Scientist: How does the starting antibody Fv sit on its target, an Hpt domain-containing protein from Mesorhizobium?

Starting design: VH: DVQLQESGPSLVKPSQTLSLTCSVTGDSVTRGFWSWIRKFPGNRLEYMGYVSFTGKTYYNPSLKSRISITRDTSKNQYYLDLNSVTTEDTATYYCANLLRGYWGQGTLVTVSA VL: DIVLTQSPATLSVTPGNSVSLSCRASQSIEELLHWYQQKSHESPRLLIKYASTRASGIPSRFRGRGRGTRFRLSINSVETEDFGMYFCQQLMSDNYTFGGGTKLEIK

Target: MISDPWNQIRKRFVERCRGDLHRLRESRSSGAYRDSAETLSVLVAIAHSLAGAGGTLGFPEISSRAVELESLLIEGKIDDRTSAALDQLIQAVETVSDRSD

Co-folded model of the target and the binder:
Amino acid sequence: MISDPWNQIRKRFVERCRGDLHRLRESRSSGAYRDSAETLSVLVAIAHSLAGAGGTLGFPEISSRAVELESLLIEGKIDDRTSAALDQLIQAVETVSDRSD
Amino acid sequence: DVQLQESGPSLVKPSQTLSLTCSVTGDSVTRGFWSWIRKFPGNRLEYMGYVSFTGKTYYNPSLKSRISITRDTSKNQYYLDLNSVTTEDTATYYCANLLRGYWGQGTLVTVSA
Amino acid sequence: DIVLTQSPATLSVTPGNSVSLSCRASQSIEELLHWYQQKSHESPRLLIKYASTRASGIPSRFRGRGRGTRFRLSINSVETEDFGMYFCQQLMSDNYTFGGGTKLEIK
């Protein structure tokens, strides 16, 4: 029984994080965003969306890590700092996605 | 302050190679993706391709056999070569970094006998 | 190739009135759509990124919305400086195709 519509929105966000986690891990493993603008654009869009929704829905670690990653990707600084920022976002998303239900 | 500026000939004869330079100041061509776009008479925009920060390229399939995009990191420039031009290649050519929203002012190239 | 279809091709409007421009994608591009304004003899100017986020310095009368295949750009209370061409562009695929444009002109 749903008594708070914000809980349903947060549950949908957690489900979305599971899909995003898969895409983030693929991106990290392949590194294709270094060579393909379309792959970079998708990664930027994921980060942009997580930054906004995470902050609004009470997931500040996801939001802050997503903001940092998005900034590095847009500036075109695709180096070890970008890889580390991606790893930190993955870890934040994993924490939310790996709930025991 | 990032600035992009196109340079090259304004008139090219059919069958020749159109060669343009984009000079970048305030940022490095080794960062991000650097594009060429053209606008035909009648206001139709066509994406031509890019060079990535690792030096990899993508070309619009409609131009693939004729187009080359290269860069010179020591001069902080990147280049468009379009082979075997016809009058249908008459357009204003722009260099751009699309994710950062930077565009050059554009250069009109007319292909005419 | 992802085809973007803009409508209408031309909008005639009296300054002060509001308009809505449409961009339809041939397949889902999620929110990977940018809107540009191009005035005569100028380079394109980025207005809206990621379907709904205004670029830096863009007045609040410009608003974008949409996701998937259907997108709109709204201009509330059109000003004389707003006349010109408007283009959508998708960034889902490396062939970053543009829509055919909507010309906004004075009525």
């Amino acid at each position: 029984m749903i008594s708070d519509p914000w809980n349903q929105i947060r549950k949908r966000f957690v489900e979305r994080c599971r899909g995003d986690l898969h895409r983030l891990r693929e991106s990290r493993s392949s590194g294709a965003y270094r060579d393909s603008a379309e792959t970079l654009s998708v990664l930027v869009a994921i980060a942009h969306s997580l930054a906004g929704a995470g902050g609004t829905l009470g997931f500040p670690e996801i939001s802050s890590r997503a903001v940092e990653l998005e900034s590095l990707l847009i500036e075109g600084k695709i180096d070890d700092r970008t890889s580390a920022a991606l790893d930190q976002l993955i870890q934040a998303v994993e924490t939310v996605s790996d709930r025991s239900d | 302050d990032v600035q992009l500026q196109e340079s090259g000939p304004s008139l090219v004869k059919p069958s020749q190679t159109l060669s343009l330079t984009c000079s970048v100041t305030g940022d490095s061509v080794t960062r991000g993706f650097w594009s060429w776009i053209r606008k035909f008479p009648g206001n139709r925009l066509e994406y031509m391709g890019y060079v990535s920060f690792t030096g990899k390229t993508y070309y619009n399939p409609s131009l693939k056999s004729r187009i080359s995009i290269t860069r010179d990191t020591s001069k902080n420039q990147y280049y468009l070569d379009l082979n075997s031009v016809t009058t249908e290649d008459t357009a204003t050519y722009y260099c751009a970094n699309l994710l950062r929203g930077y565009w050059g002012q554009g250069t009109l190239v007319t292909v005419s006998a | 190739d992802i085809v973007l279809t803009q409508s209408p091709a031309t909008l005639s409007v009296t300054p002060g009135n509001s308009v809505s421009l449409s961009c339809r994608a041939s397949q889902s591009i999620e929110e990977l759509l940018h809107w540009y304004q191009q005035k005569s003899h100028e380079s394109p100017r980025l207005l809206i990124k990621y379907a709904s986020t205004r670029a830096s310095g863009i007045p609040s009368r410009f608003r974008g919305r949409g996701r998937g295949t259907r997108f709109r750009l709204s201009i509330n209370s059109v000003e004389t400086e707003d006349f010109g061409m408007y283009f959508c562009q998708q960034l889902m695929s490396d062939n970053y195709t543009f829509g055919g444009g909507t010309k906004l002109e004075i009525k």

Colleague: The heavy chain covers target residues Arg34 to Leu40 and Ile74 to Ile78, where helices meet loops. The light chain follows the helix from Ala37 to His48, and light Glu30 forms a salt bridge with target Arg23. All structures and binding effects here are computed, not measured. Numbering is sequential along each chain, and residues not marked heavy or light are the target's.

Scientist: What does heavy R31T + heavy F33K + light D94K do?

Colleague: It gives a large predicted loss. Heavy Phe33 normally lies against Asp35, Ser36, Ala37 and Leu40, heavy Arg31 grazes the Gly76 loop, and light Asp94 hydrogen-bonds to Glu38. Replacing the ring with a charge may be costly, but the design cannot be placed reliably and no edit is isolated.

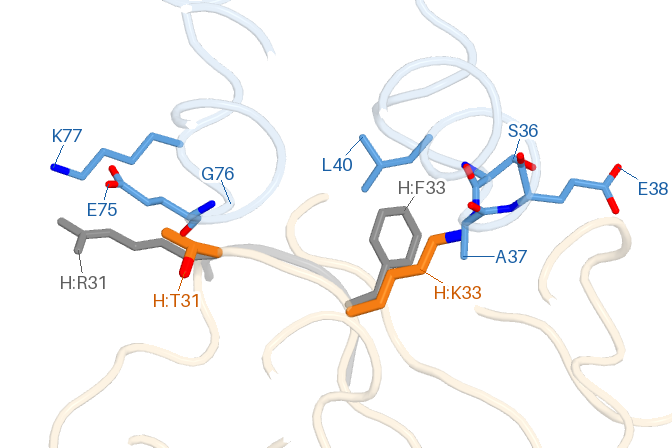
Heavy F33K and R31T are overlaid on the earlier pose near Ala37, Leu40 and Gly76, with old side chains gray, new ones orange and target residues blue. In every panel, a dashed line is a polar contact in that particular model; some don't hold up in repeat predictions, and the text doesn't count them.

Scientist: And light Y50S?

Colleague: That is a far poorer predicted binder. Light Tyr50 rests on Val44 and His48. Serine is probably too small to cover them, though its pose is uncertain.

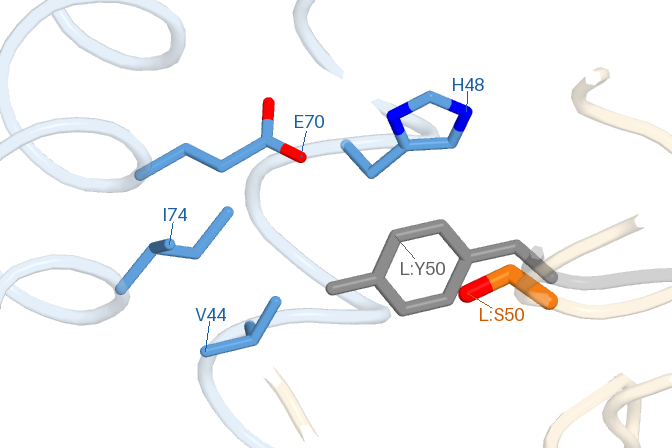
Light Y50S is shown with Val44 and His48.

Scientist: What about light T53V?

Colleague: Predicted binding hardly changes. Light Thr53 hydrogen-bonds to His48, whereas valine, lacking the hydroxyl, finds no lasting contact. The Arg23 salt bridge also goes, while light Asp94 gains a bond to Ser36, so neither lost link seems essential.

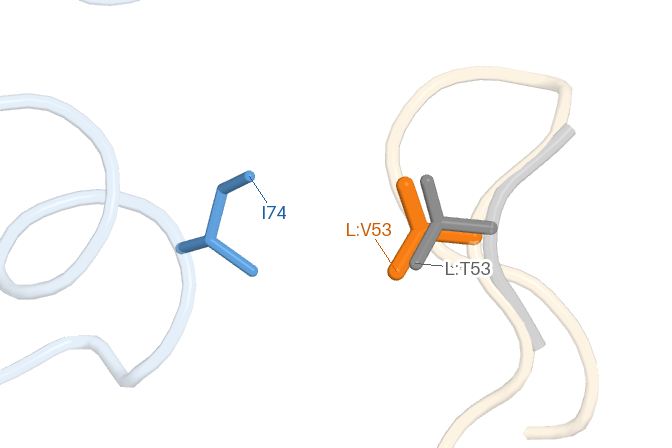
Light T53V appears near Ile74, with the old binder overlaid on the new pose.

Scientist: How does heavy F33S + heavy S52Y + light L32V fare?

Colleague: It is predicted to bind about as well. Heavy Ser33 gives up most of the ring's packing, but heavy Tyr52 now covers Arg34 to Ala37 and Leu40, and bonds to the target's Tyr33 backbone. One aromatic may be standing in for another. Light Val32 only brushes the helix that leucine lay against.

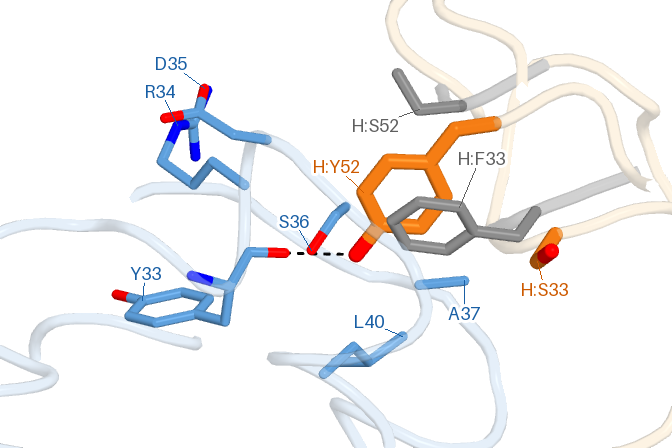
Heavy S52Y and F33S are shown with target Tyr33 to Ala37 and Leu40.

Scientist: And heavy S52D + heavy R100L + light Y96F?

Colleague: The predicted loss is large, and no dependable pose emerges. The edits remove heavy Arg100 from Ile74 and Glu75, and the light Tyr96 hydroxyl from near Ser41. They also put an acid near Asp35, which might repel it. Their shares cannot be separated.

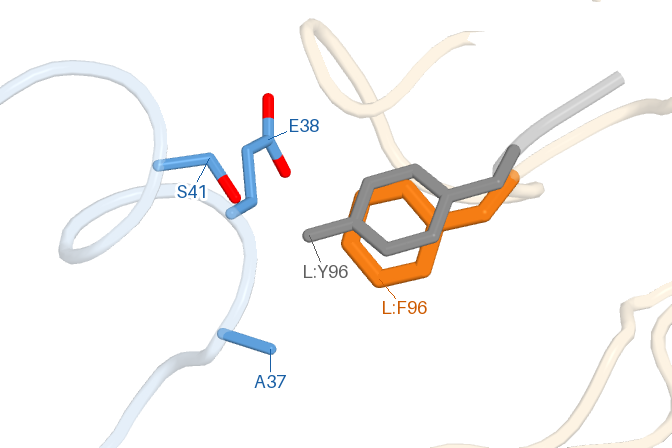
Light Y96F is shown with Ala37, Glu38 and Ser41.

Scientist: What happens with light M92Y?

Colleague: It brings a predicted gain and replaces the start as the running best. Both side chains only skim Glu38, so direct contact does not explain it. Elsewhere, heavy Tyr50 gains a bond to the Asp35 backbone and light Asp94 one to Ser36, while other contacts lapse.

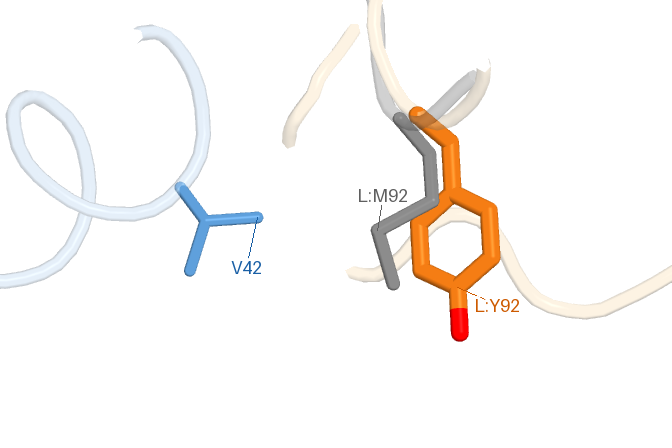
Light M92Y is shown beside Val42.

Scientist: On that design, what does heavy R31K do?

Colleague: It is predicted to impair binding. Lysine sits more firmly on Gly76 than arginine does, but heavy Phe33 loses Arg34, and heavy Tyr50 and heavy Ser52 lose contacts with Asp35. Those losses may outweigh the local packing.

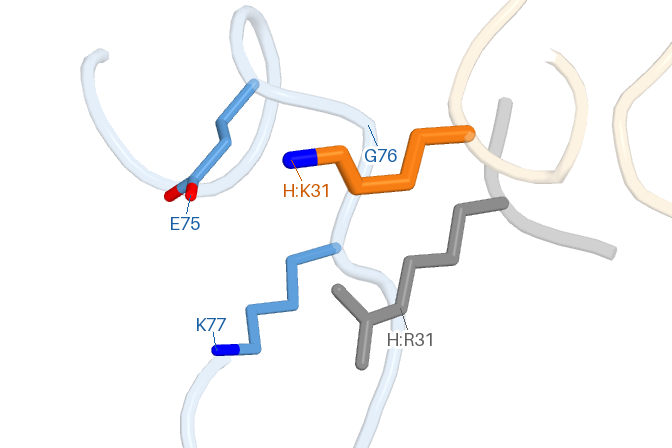
Heavy R31K is shown with Glu75, Gly76 and Lys77.

Scientist: And light L91G?

Colleague: A large predicted loss follows, without a trustworthy pose. Light Leu91 has only glancing contact with Glu38 and Ser41, too little to explain this. Glycine may loosen the loop or leave a cavity.

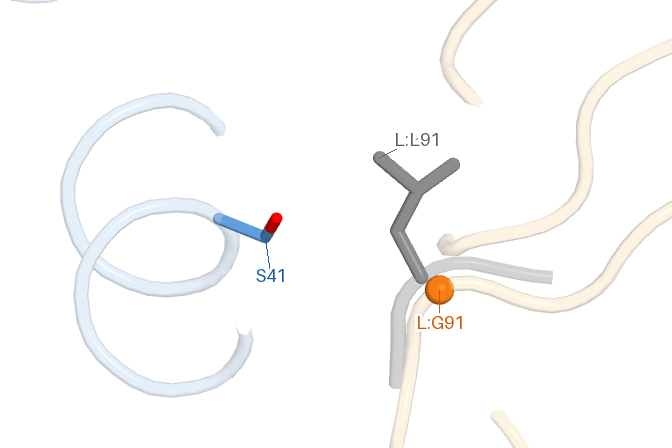
Light L91G is shown beside Ser41.

Scientist: What about heavy R100H?

Colleague: It is a much poorer predicted binder. Histidine keeps the bond to the Glu75 backbone but loses arginine's packing on Ile74, and heavy-chain packing on Arg34 and Ser36 thins. Arginine's reach and positive charge probably suit this acidic helix end.

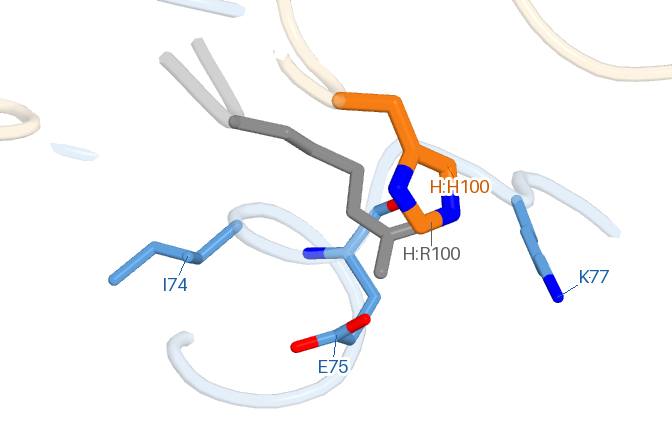
Heavy R100H is shown with Ile74, Glu75 and Lys77.

Scientist: How does light Y92R compare?

Colleague: Predicted binding is about level, so tyrosine stays. Arginine adds packing on Val42, but heavy-chain bonds to the Asp35 and Glu75 backbones disappear, perhaps offsetting it.

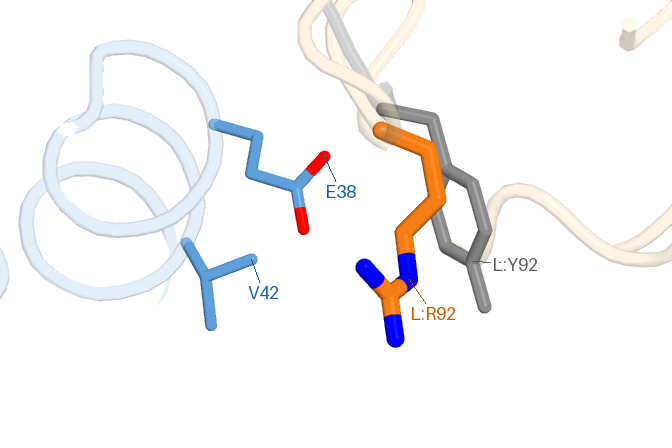
Light Y92R is shown with Glu38 and Val42.

Scientist: And heavy F53M + light D94N + light Y96F?

Colleague: This is a better predicted binder and becomes the running best. Heavy Met53 keeps Arg34 and Ile78 while trading Leu40 for Gly76. Light Asn94 retains the backbone-mediated bonds with Glu38 without holding a negative charge beside it, and light Ser93 gains a bond to that glutamate. Light Phe96 sheds tyrosine's hydrogen bonds but rests on Ala37 and Glu38. Relief of repulsion is plausible, although no single edit can take the credit.

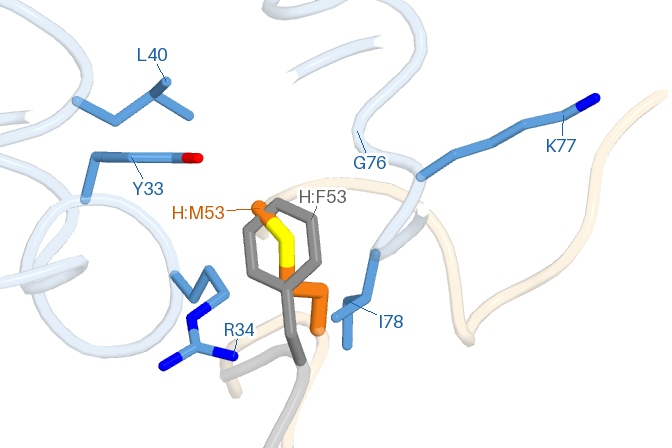
Heavy F53M is shown with Arg34, Leu40, Gly76 and Ile78.

Scientist: What comes of heavy F33T + heavy Y50F + light L32R?

Colleague: They are predicted to impair binding severely. Heavy Thr33 reaches only Ala37 of the ring's broad patch, and heavy Phe50 lacks the hydroxyl that bonds to the Ala37 backbone. Light Arg32 loses Ser41 and brings a charge against nonpolar Val42 and Ala45. Any of these could contribute.

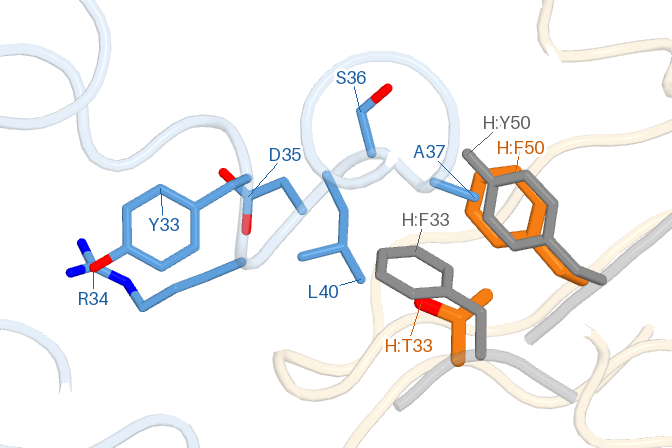
Heavy F33T and Y50F are shown with Arg34 to Ala37 and Leu40.

Scientist: And heavy L99I?

Colleague: There is little predicted change, and leucine stays. Packing shifts from Leu40 to Ser41 and Ile74, apparently an even exchange between similarly sized hydrophobic side chains.

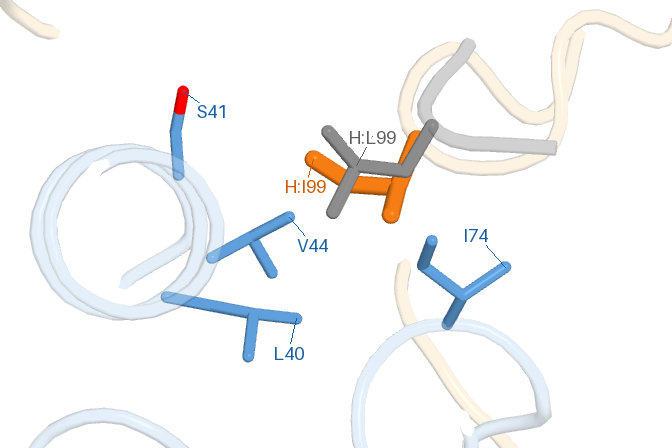
Heavy L99I is shown with Leu40, Ser41 and Ile74.

Scientist: What about heavy Y50G + heavy S52Q + light F96Q?

Colleague: The result is a predicted loss. Heavy Gly50 has no stable contact in place of tyrosine's hold on Ala37, and light Gln96 merely grazes that residue. Heavy Phe33 also loses much of its packing. Heavy Gln52 bonds to the Asp35 backbone and light Asn94 adds bonds, but these seemingly cannot replace the rings.

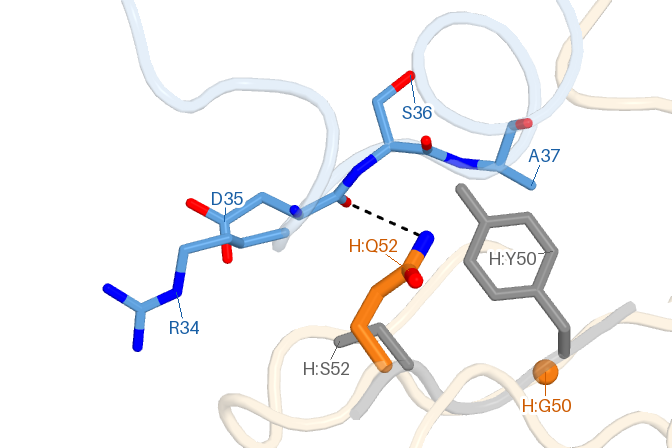
Heavy S52Q and Y50G are shown with Arg34 to Ala37.

Scientist: How does heavy G32A + heavy F33D + light L91T do?

Colleague: It is a far poorer predicted binder, with no reliable placement. In the running best, heavy Gly32 and light Leu91 bond through their backbones to Gly76 and Ser41, respectively. New side chains could disturb that geometry, and heavy Asp33 would replace a broadly packed ring with an acid near Asp35. The cause remains unresolved.

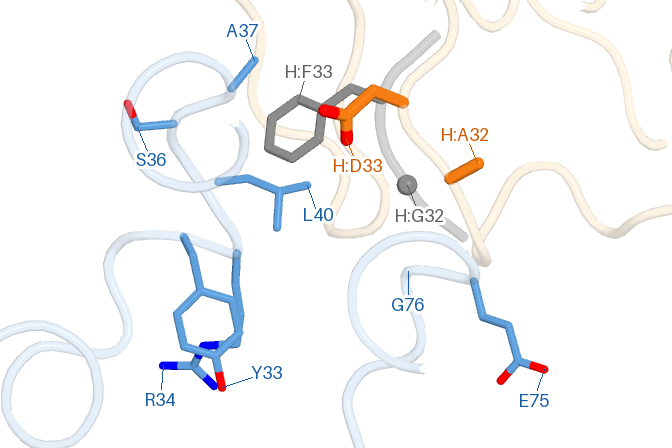
Heavy F33D and G32A are overlaid on the earlier pose near Arg34, Leu40 and Gly76.

Scientist: And light Y50W?

Colleague: It is predicted to improve binding and is carried forward. Tryptophan keeps tyrosine's contacts with Val44, Ala45 and His48 and extends to Ser41, so the larger ring probably covers this helix face more fully. Heavy Ser52 also gains a bond to the Arg34 backbone, while light Asn94 loses one to the Glu38 backbone.

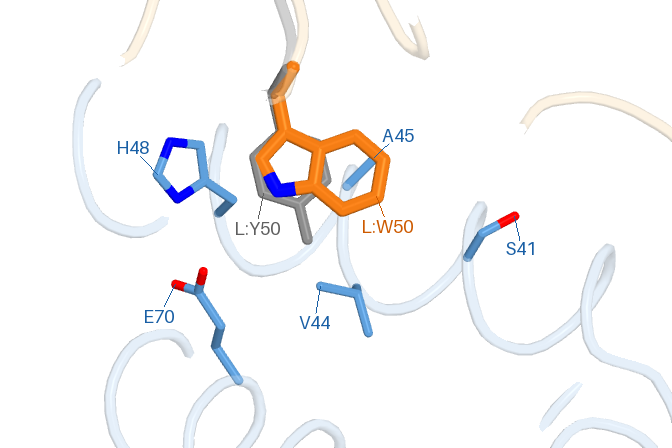
Light Y50W is shown with Ser41, Val44, Ala45 and His48.

Scientist: Which design is best overall?

Colleague: The one carrying heavy F53M + light Y50W + light M92Y + light D94N + light Y96F. It is a far better predicted binder than the start, with a confidently modelled interface.

Final design: VH: DVQLQESGPSLVKPSQTLSLTCSVTGDSVTRGFWSWIRKFPGNRLEYMGYVSMTGKTYYNPSLKSRISITRDTSKNQYYLDLNSVTTEDTATYYCANLLRGYWGQGTLVTVSA VL: DIVLTQSPATLSVTPGNSVSLSCRASQSIEELLHWYQQKSHESPRLLIKWASTRASGIPSRFRGRGRGTRFRLSINSVETEDFGMYFCQQLYSNNFTFGGGTKLEIK

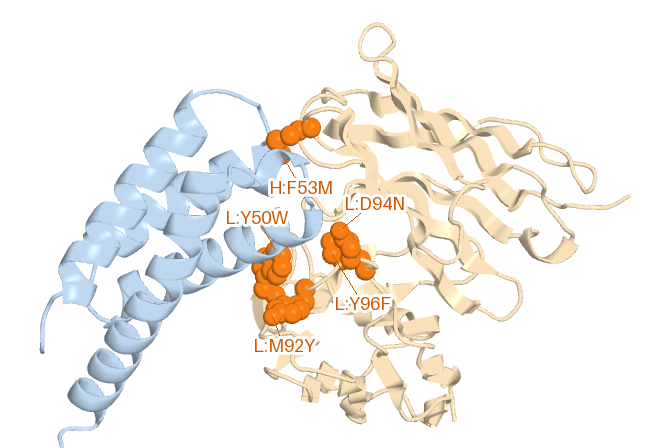
The final complex shows the target in pale blue, the binder in pale orange and the changed side chains as orange spheres.

Scientist: So what does this target want from a binder?

Colleague: The predictions favor aromatic cover: a large ring at light 50 over Val44, Ala45 and His48, and rings at heavy 33, heavy 50 and light 96 around Ala37. Tyrosine at heavy 52 may substitute for heavy Phe33. Along Ile74 to Lys77, they prefer arginine to histidine at heavy 100 and to lysine at heavy 31. They also favor leucine at light 91 and tyrosine or arginine at light 92, for reasons the contacts leave unclear. Neutral light Asn94 beside Glu38 is supported only together with heavy Met53 and light Phe96.

Light 53 and heavy 99 tolerate conservative edits. The predictions argue against serine at light 50 and glycine at light 91 and, less directly, against a charge at heavy 33 or stripping the rings around Ala37 without replacing their packing.